Engineer: The target is an archaeal SUF system FeS cluster assembly SufBD core domain-containing protein: MVIIMSGDVQQYSVISVPNRSDHLWRYTSWQSVHPTGDLLEVPIIPVAEIRLLNLDGTLPPSEVTFRPALPQDLEDLSSNALSTSEISSVFLREVAAGRAHLLDIPSGWVGGQPLMIEVNALGATSIQHLLINVGKEAQFELTTAIRGKADWFGFLREISVGKGAIFRDLIYNRLSSTSTFVRNEGVEISRDALFNGATLSLGGGRLKTDLRHELLGSGAELSLHVGVHGNGQRRDDHHFVINHPVGQNQSKLVMHSACDGRSKNVGTGRLIIAEGAQSCDAGQVFKNLLLSDKAEADSIPELEVFADDVSAAHGAASAPLDPEQLFYLESRGLGPQMAKDLLTEGFLMDAFTGFKSESLVNYLRTRLLVHLDCDLLE

The starting design is a 67-residue minibinder: MKVTVDFKSDTEVNIVVVFDDGGKAPYFIATNSPNSTIRIEEGDVVIDVYYKDGKIRVEIIPREEAR

This is the structural model for those sequences.
């Protein structure tokens, strides 16, 4: 018996398992990222450990609310950017089962140092659901640092950026290299608001993401900056949707992936500019650095433009390490691995040029250097 | 839908997709890696850009025939 819940969101039990004809699932099977392999099951999964700090480790400002979500918060802050029928989005919502945490930033609040959410994915499986509400005209910076050794981690975020707000947001993934990481996200960006989002993805062994963004008013601005470093047998499948339902706003997606060993990265960007959404400025740039002849990196830009007067250009570049650059560095006394790490660091950091937080860029650069075990300064 | 392909070199191609409603999507693609494909997905077609035998290649494939 198929049971359809009232309202817009479907039940997991009624959703057919997708196949390769589904654009989102062409490069990753749902079976490969399901936490138990029993595709009919929505298992009971414990929530991760979570806390809020300032970036420097001190206690956060009292003006910011960080608490377990109430049922009304889930209803009020449910994102329309997330699909009501896409299997992973519905699955993550059912696994989370209303056990979300709310970050609520009051209107007009101007943050000092960046905030930090620490997420520890413990146990065999772990889930975290975040609701982030940014009040109108608020301005702040956040990093979410994800760690832990869970075999499977699900991460669901629903973000509302209020009118005129400026939100600069970094996701830093340092999960165990054996983790499967499933991340879904819905972001709604109001009139004159800025969402400046970044992801540094260094952890995990199999990653499937679906990040969806809605520019809901004129003057809205979205810029996404993604750096991925793959090694071993890591598999990455990152999917972005950027929707312009109204005009006179702008978006940019920049994704750099550096693939080593036998790792494979697939980056997909879907840009949708609706009929009547005039004077949008949008673009996507995918760059891939192939560090090994057994690594693979594919880029899938998709543009659905139904409006005139769109100013956008899309770029994609893929190359191995430049032999002349390697030779130059080695001739200056660097060992082969150090030269490779330096070029890799520069390539990935270039993705974050448009991420306009000096504090968080310094933070993420330090994390990348530690990951590469690279001392680039004496 | 109209697709124009302008090979700039053995490793660079410019592609412009013009939609029936007048929208345009220019793509600037550079690749000299055989381990990477750039796939532009538009309407009923898929445009694969890859590097083989020392040259950038472009294949325009009906979506139902794409893998």

Where do they meet?

Analyst: Binder strand 3 pairs with the target backbone from His314 to Ser318, and strand 4 runs along target Ala297 to Leu303. Binder Phe19, on strand 2, rests against target Leu303 and Val305. Every structure and binding outcome here is computed, not measured.

Engineer: In the first step, is predicted binding enhanced by A25W?

Analyst: No, greatly diminished. Binder Ala25, on strand 3, sits against target Leu303, and with tryptophan no reliable complex emerges. The large ring probably has no room there.

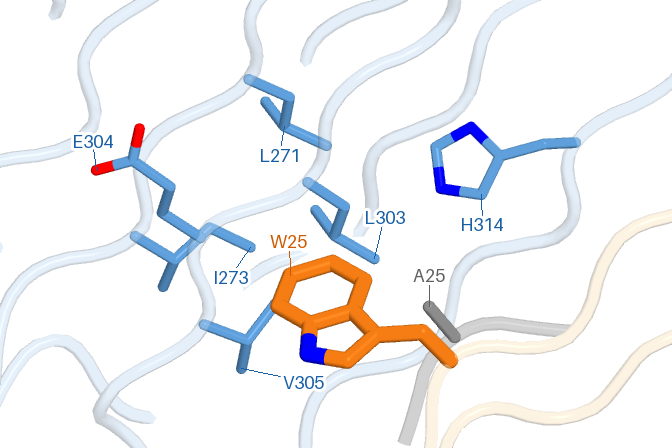
A25W laid onto the earlier pose near target Leu303, Val305 and His314, with the old side chain gray, the new one orange and target residues blue. The close-ups each come from a single predicted structure, whose polar contacts are dashed; the text counts only contacts that most of the models share.

Engineer: Does R67T bring about stronger modelled binding than the parent sequence, our best so far?

Analyst: No, it roughly matches the parent. Binder Arg67, at the chain's end, only grazes target Arg20 and Arg26, and threonine grazes just Arg26. There seems little to gain or lose.

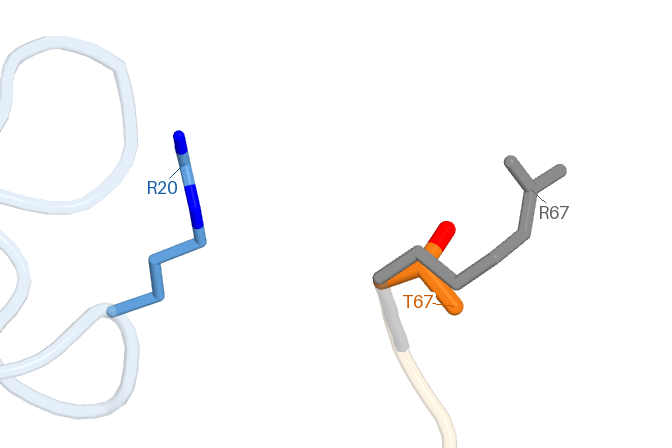
R67T beside target Arg20.

Engineer: Classify D21N/G23A as affinity-enhancing, affinity-reducing or neutral.

Analyst: Affinity-enhancing in the prediction, so it becomes the parent sequence. On binder strand 3, Gly23 hardly reaches the target, whereas Ala23 packs against target Val305. Binder loop residue 21 skims target Val305 to Asp308 before and after, and binder Pro26 loses contact with target Ala312. The added methyl may help, as may removing a negative charge near Asp308, but this step cannot separate them.

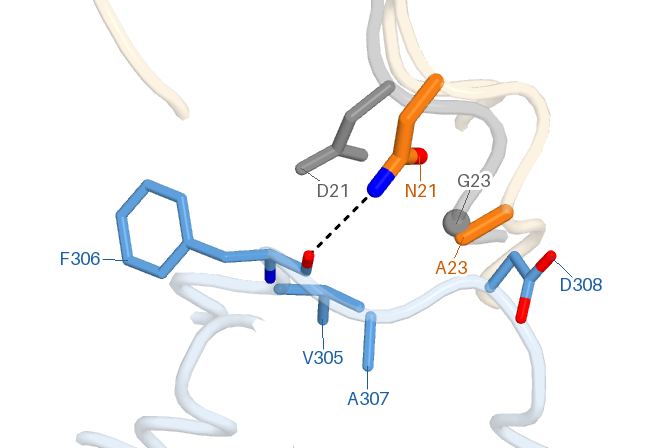
D21N/G23A with target Val305, Phe306, Ala307 and Asp308.

Engineer: We are deciding what to keep. Should N21V bind worse than this parent?

Analyst: No, it is expected to bind better, and it is carried forward. Where asparagine only brushes the target loop, valine packs against its Phe306, Ala307 and Asp308. A branched nonpolar side chain probably suits this surface better than an amide, which is costly to strip of water.

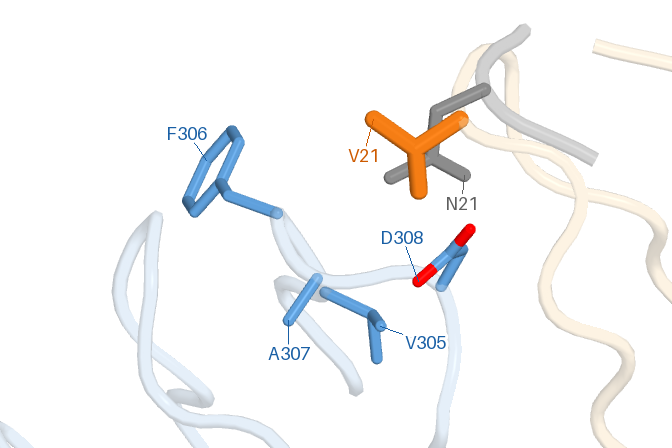
N21V against target Val305 to Asp308.

Engineer: Is F28L predicted to be an improvement?

Analyst: No, a setback. Binder Phe28, on strand 3, makes backbone hydrogen bonds with target His314 and Ala316. With leucine the binder docks differently, and residue 28 bonds to target Pro301 and Leu303 and leans on Glu302. Phenylalanine may help maintain the original strand pairing, though the contacts don't show how.

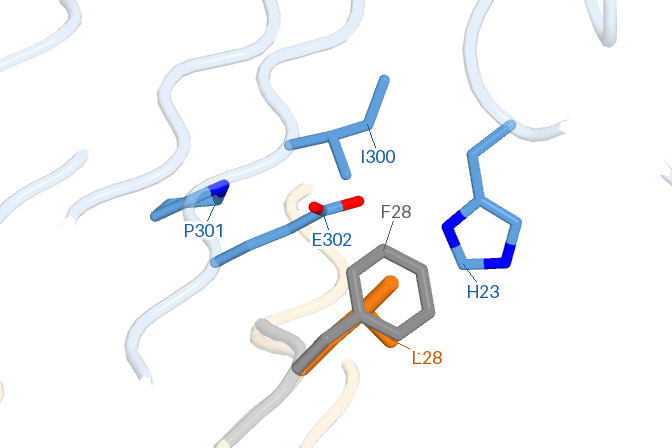
F28L, with the old binder laid onto the new pose, near target Ile300, Pro301 and Glu302.

Engineer: Would E41Y be considered affinity-maturing?

Analyst: No, predicted affinity stays flat. On binder strand 4, tyrosine retains glutamate's packing against target His23, Ile300 and Glu302, and its backbone bond to Pro301. It gives up a salt bridge to target Arg26 but removes a like charge beside Glu302, which now pairs with binder Arg63. These effects may cancel.

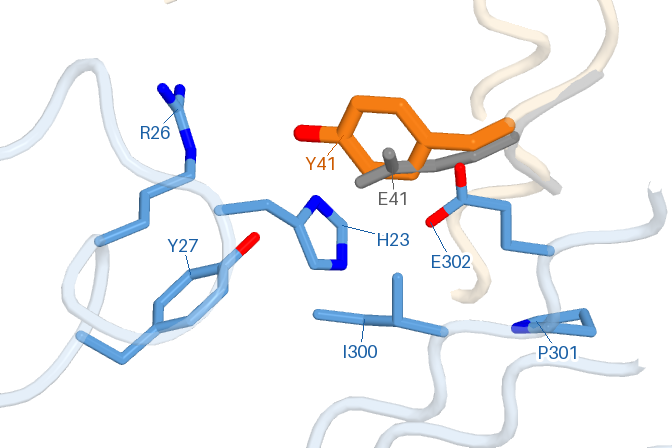
E41Y among target His23, Arg26, Ile300 and Glu302.

Engineer: Is binding enhanced by F19W/P26S?

Analyst: No, predicted binding is diminished. Binder Trp19 keeps target Val305 but loses Leu303. On strand 3, Ser26 trades proline's packing against target Ala313 for a backbone bond to Ala312. Binder Lys24 also gains backbone bonds, while Val21 leaves target Phe306 and Ala307. Lost nonpolar packing may outweigh the new bonds, but neither substitution can be blamed alone.

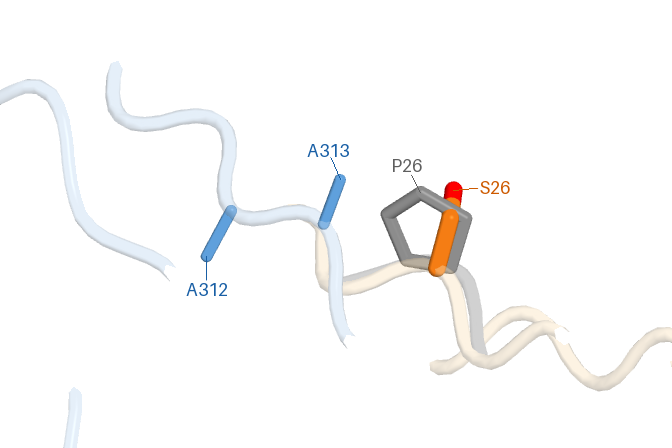
P26S beside target Ala312 and Ala313.

Engineer: Does V21A/E41W bring about stronger binding?

Analyst: No, computed binding is about level with the parent. Binder Ala21 falls short of valine's packing on the target loop. Trp41 lies against target His23, Arg26 and Glu302, and binder Ile38 and Ile40 gain contact with target Pro301. A gain along strand 4 could be masking a loss at 21.

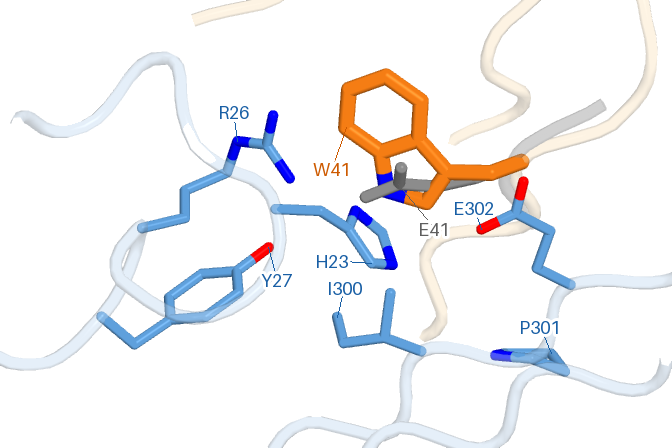
E41W with target His23, Arg26 and Glu302.

Engineer: How would you classify E42W?

Analyst: Neutral for predicted affinity. Binder Glu42, on strand 4, rests on target Leu303, which tryptophan scarcely reaches. Its extra nonpolar surface apparently goes unused.

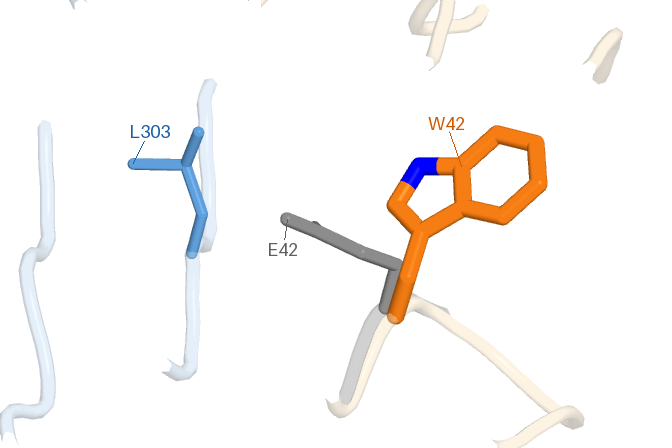
E42W near target Leu303.

Engineer: Should I38R bind worse than the parent sequence?

Analyst: Yes, it is predicted to be far worse. Binder Ile38, on strand 4, packs against target Ala316, and the arginine variant cannot be placed with confidence. A long, charged side chain is probably hard to bury in this nonpolar spot.

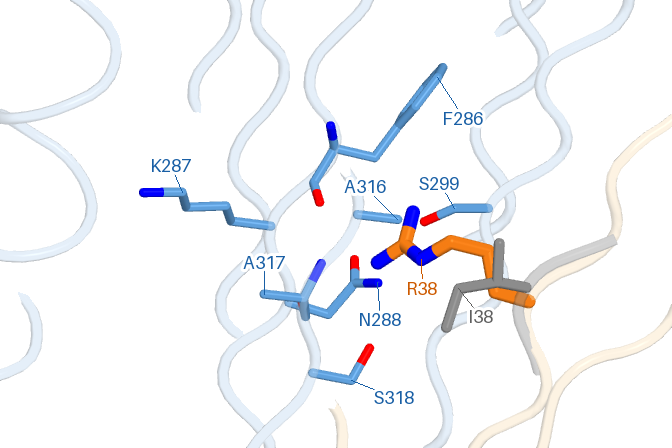
I38R laid onto the earlier pose, near target Asn288, Ser299 and Ala316.

Engineer: Is N35K/E41P predicted to improve on the parent?

Analyst: No, it is roughly equal. In a binder loop, Asn35 touches target Leu290 and hydrogen-bonds to the backbone of Asp293 and Ala295. Lysine loses these contacts, keeps target Glu296 and Ala297, and adds Lys294. Binder Pro41, lacking an amide hydrogen, drops the bond to target Pro301 and also loses His23 and Arg26. New packing by binder Ile38 and Ile40 on Pro301 may compensate.

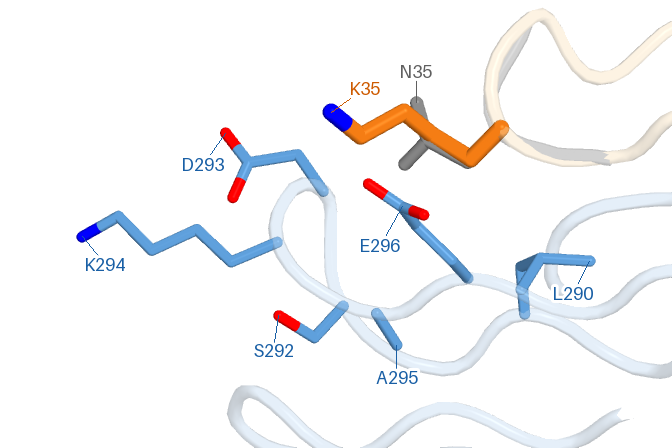
N35K beside target Leu290, Lys294 and Glu296.

Engineer: Would Y27F/E42A count as affinity-maturing?

Analyst: Yes, it matures predicted affinity and becomes the parent sequence. On binder strand 3, Phe27 meets target Pro301, Leu303 and His314 just as tyrosine does, while Ala42 largely lets go of Leu303. The contacts don't explain the gain. Shedding a hydroxyl or a charge beside this nonpolar patch might help, but neither substitution is tested alone.

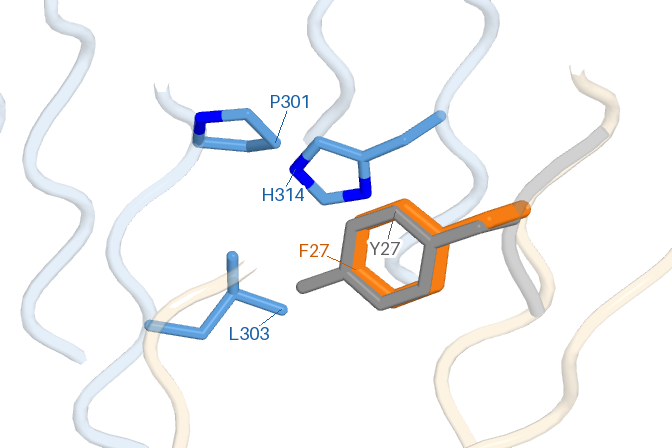
Y27F against target Pro301, Leu303 and His314.

Engineer: Does E41M enhance binding over this parent?

Analyst: No, modelled binding is essentially unaltered. Binder Met41 replaces a hydrogen bond to target His23 with packing and keeps the backbone bonds to Pro301 and Leu303. Binder Arg63 gains a salt bridge to target Glu302, while Val21 loses target Asp308, apparently an even exchange.

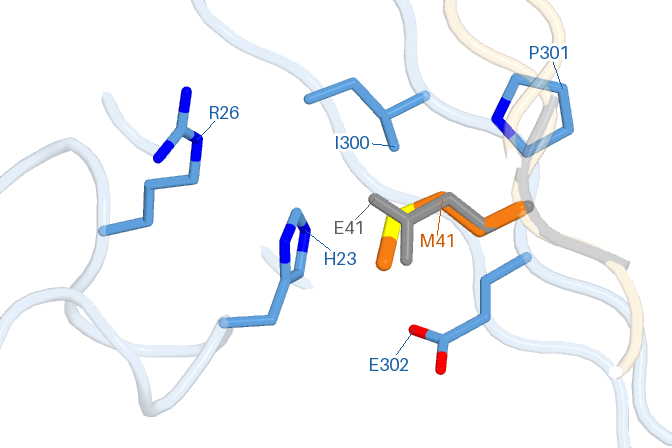
E41M among target His23, Ile300 and Glu302.

Engineer: Does E41P alone bring about stronger binding?

Analyst: No, it is predicted to roughly match the parent. Proline loses the bonds to target His23 and Pro301 but retains the one to Leu303 and the packing on Ile300 and Glu302. Binder Ile38 and Ile40 again settle on Pro301, and binder Arg63 pairs with Glu302, perhaps making up the difference.

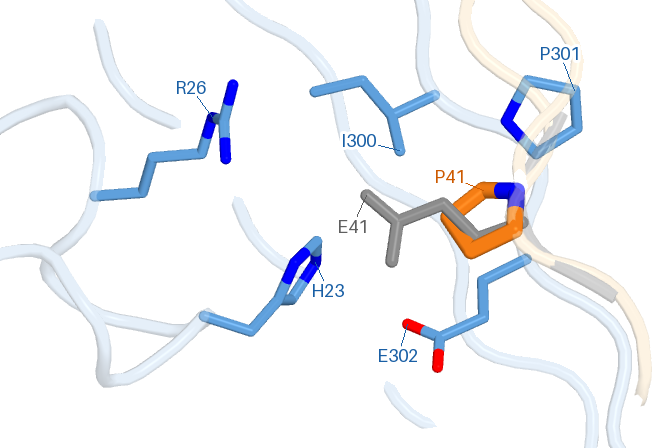
E41P beside target Ile300, Pro301 and Glu302.

Engineer: Which design is best overall?

Analyst: The one carrying D21V/G23A/Y27F/E42A, which has a confidently modelled interface and is predicted to bind far better than the start: MKVTVDFKSDTEVNIVVVFDVGAKAPFFIATNSPNSTIRIEAGDVVIDVYYKDGKIRVEIIPREEAR

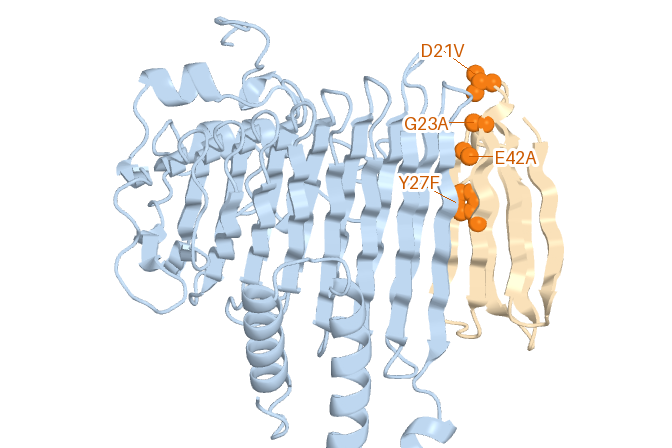
The final complex, with the target pale blue, the binder pale orange and side chains differing from the start as orange spheres.

Engineer: What does this target want from a binder?

Analyst: The predictions favor backbone pairing along target His314 to Ser318 and Ala297 to Leu303, supported by nonpolar side chains that fit. Binder Phe19 and Phe27 cover the patch around target Leu303, Val21 meets the target's Phe306 loop, and Ile38 rests on target Ala316. They also favor a small residue at binder position 25 and phenylalanine at 28. Binder Ala23, Phe27 and Ala42 are supported only as parts of paired substitutions.

Binder position 41 tolerates varied side chains without gain, and 42 and 67 also look permissive. The predictions argue against bulk at 25, a long charged residue at 38, leucine at 28 and the F19W/P26S combination.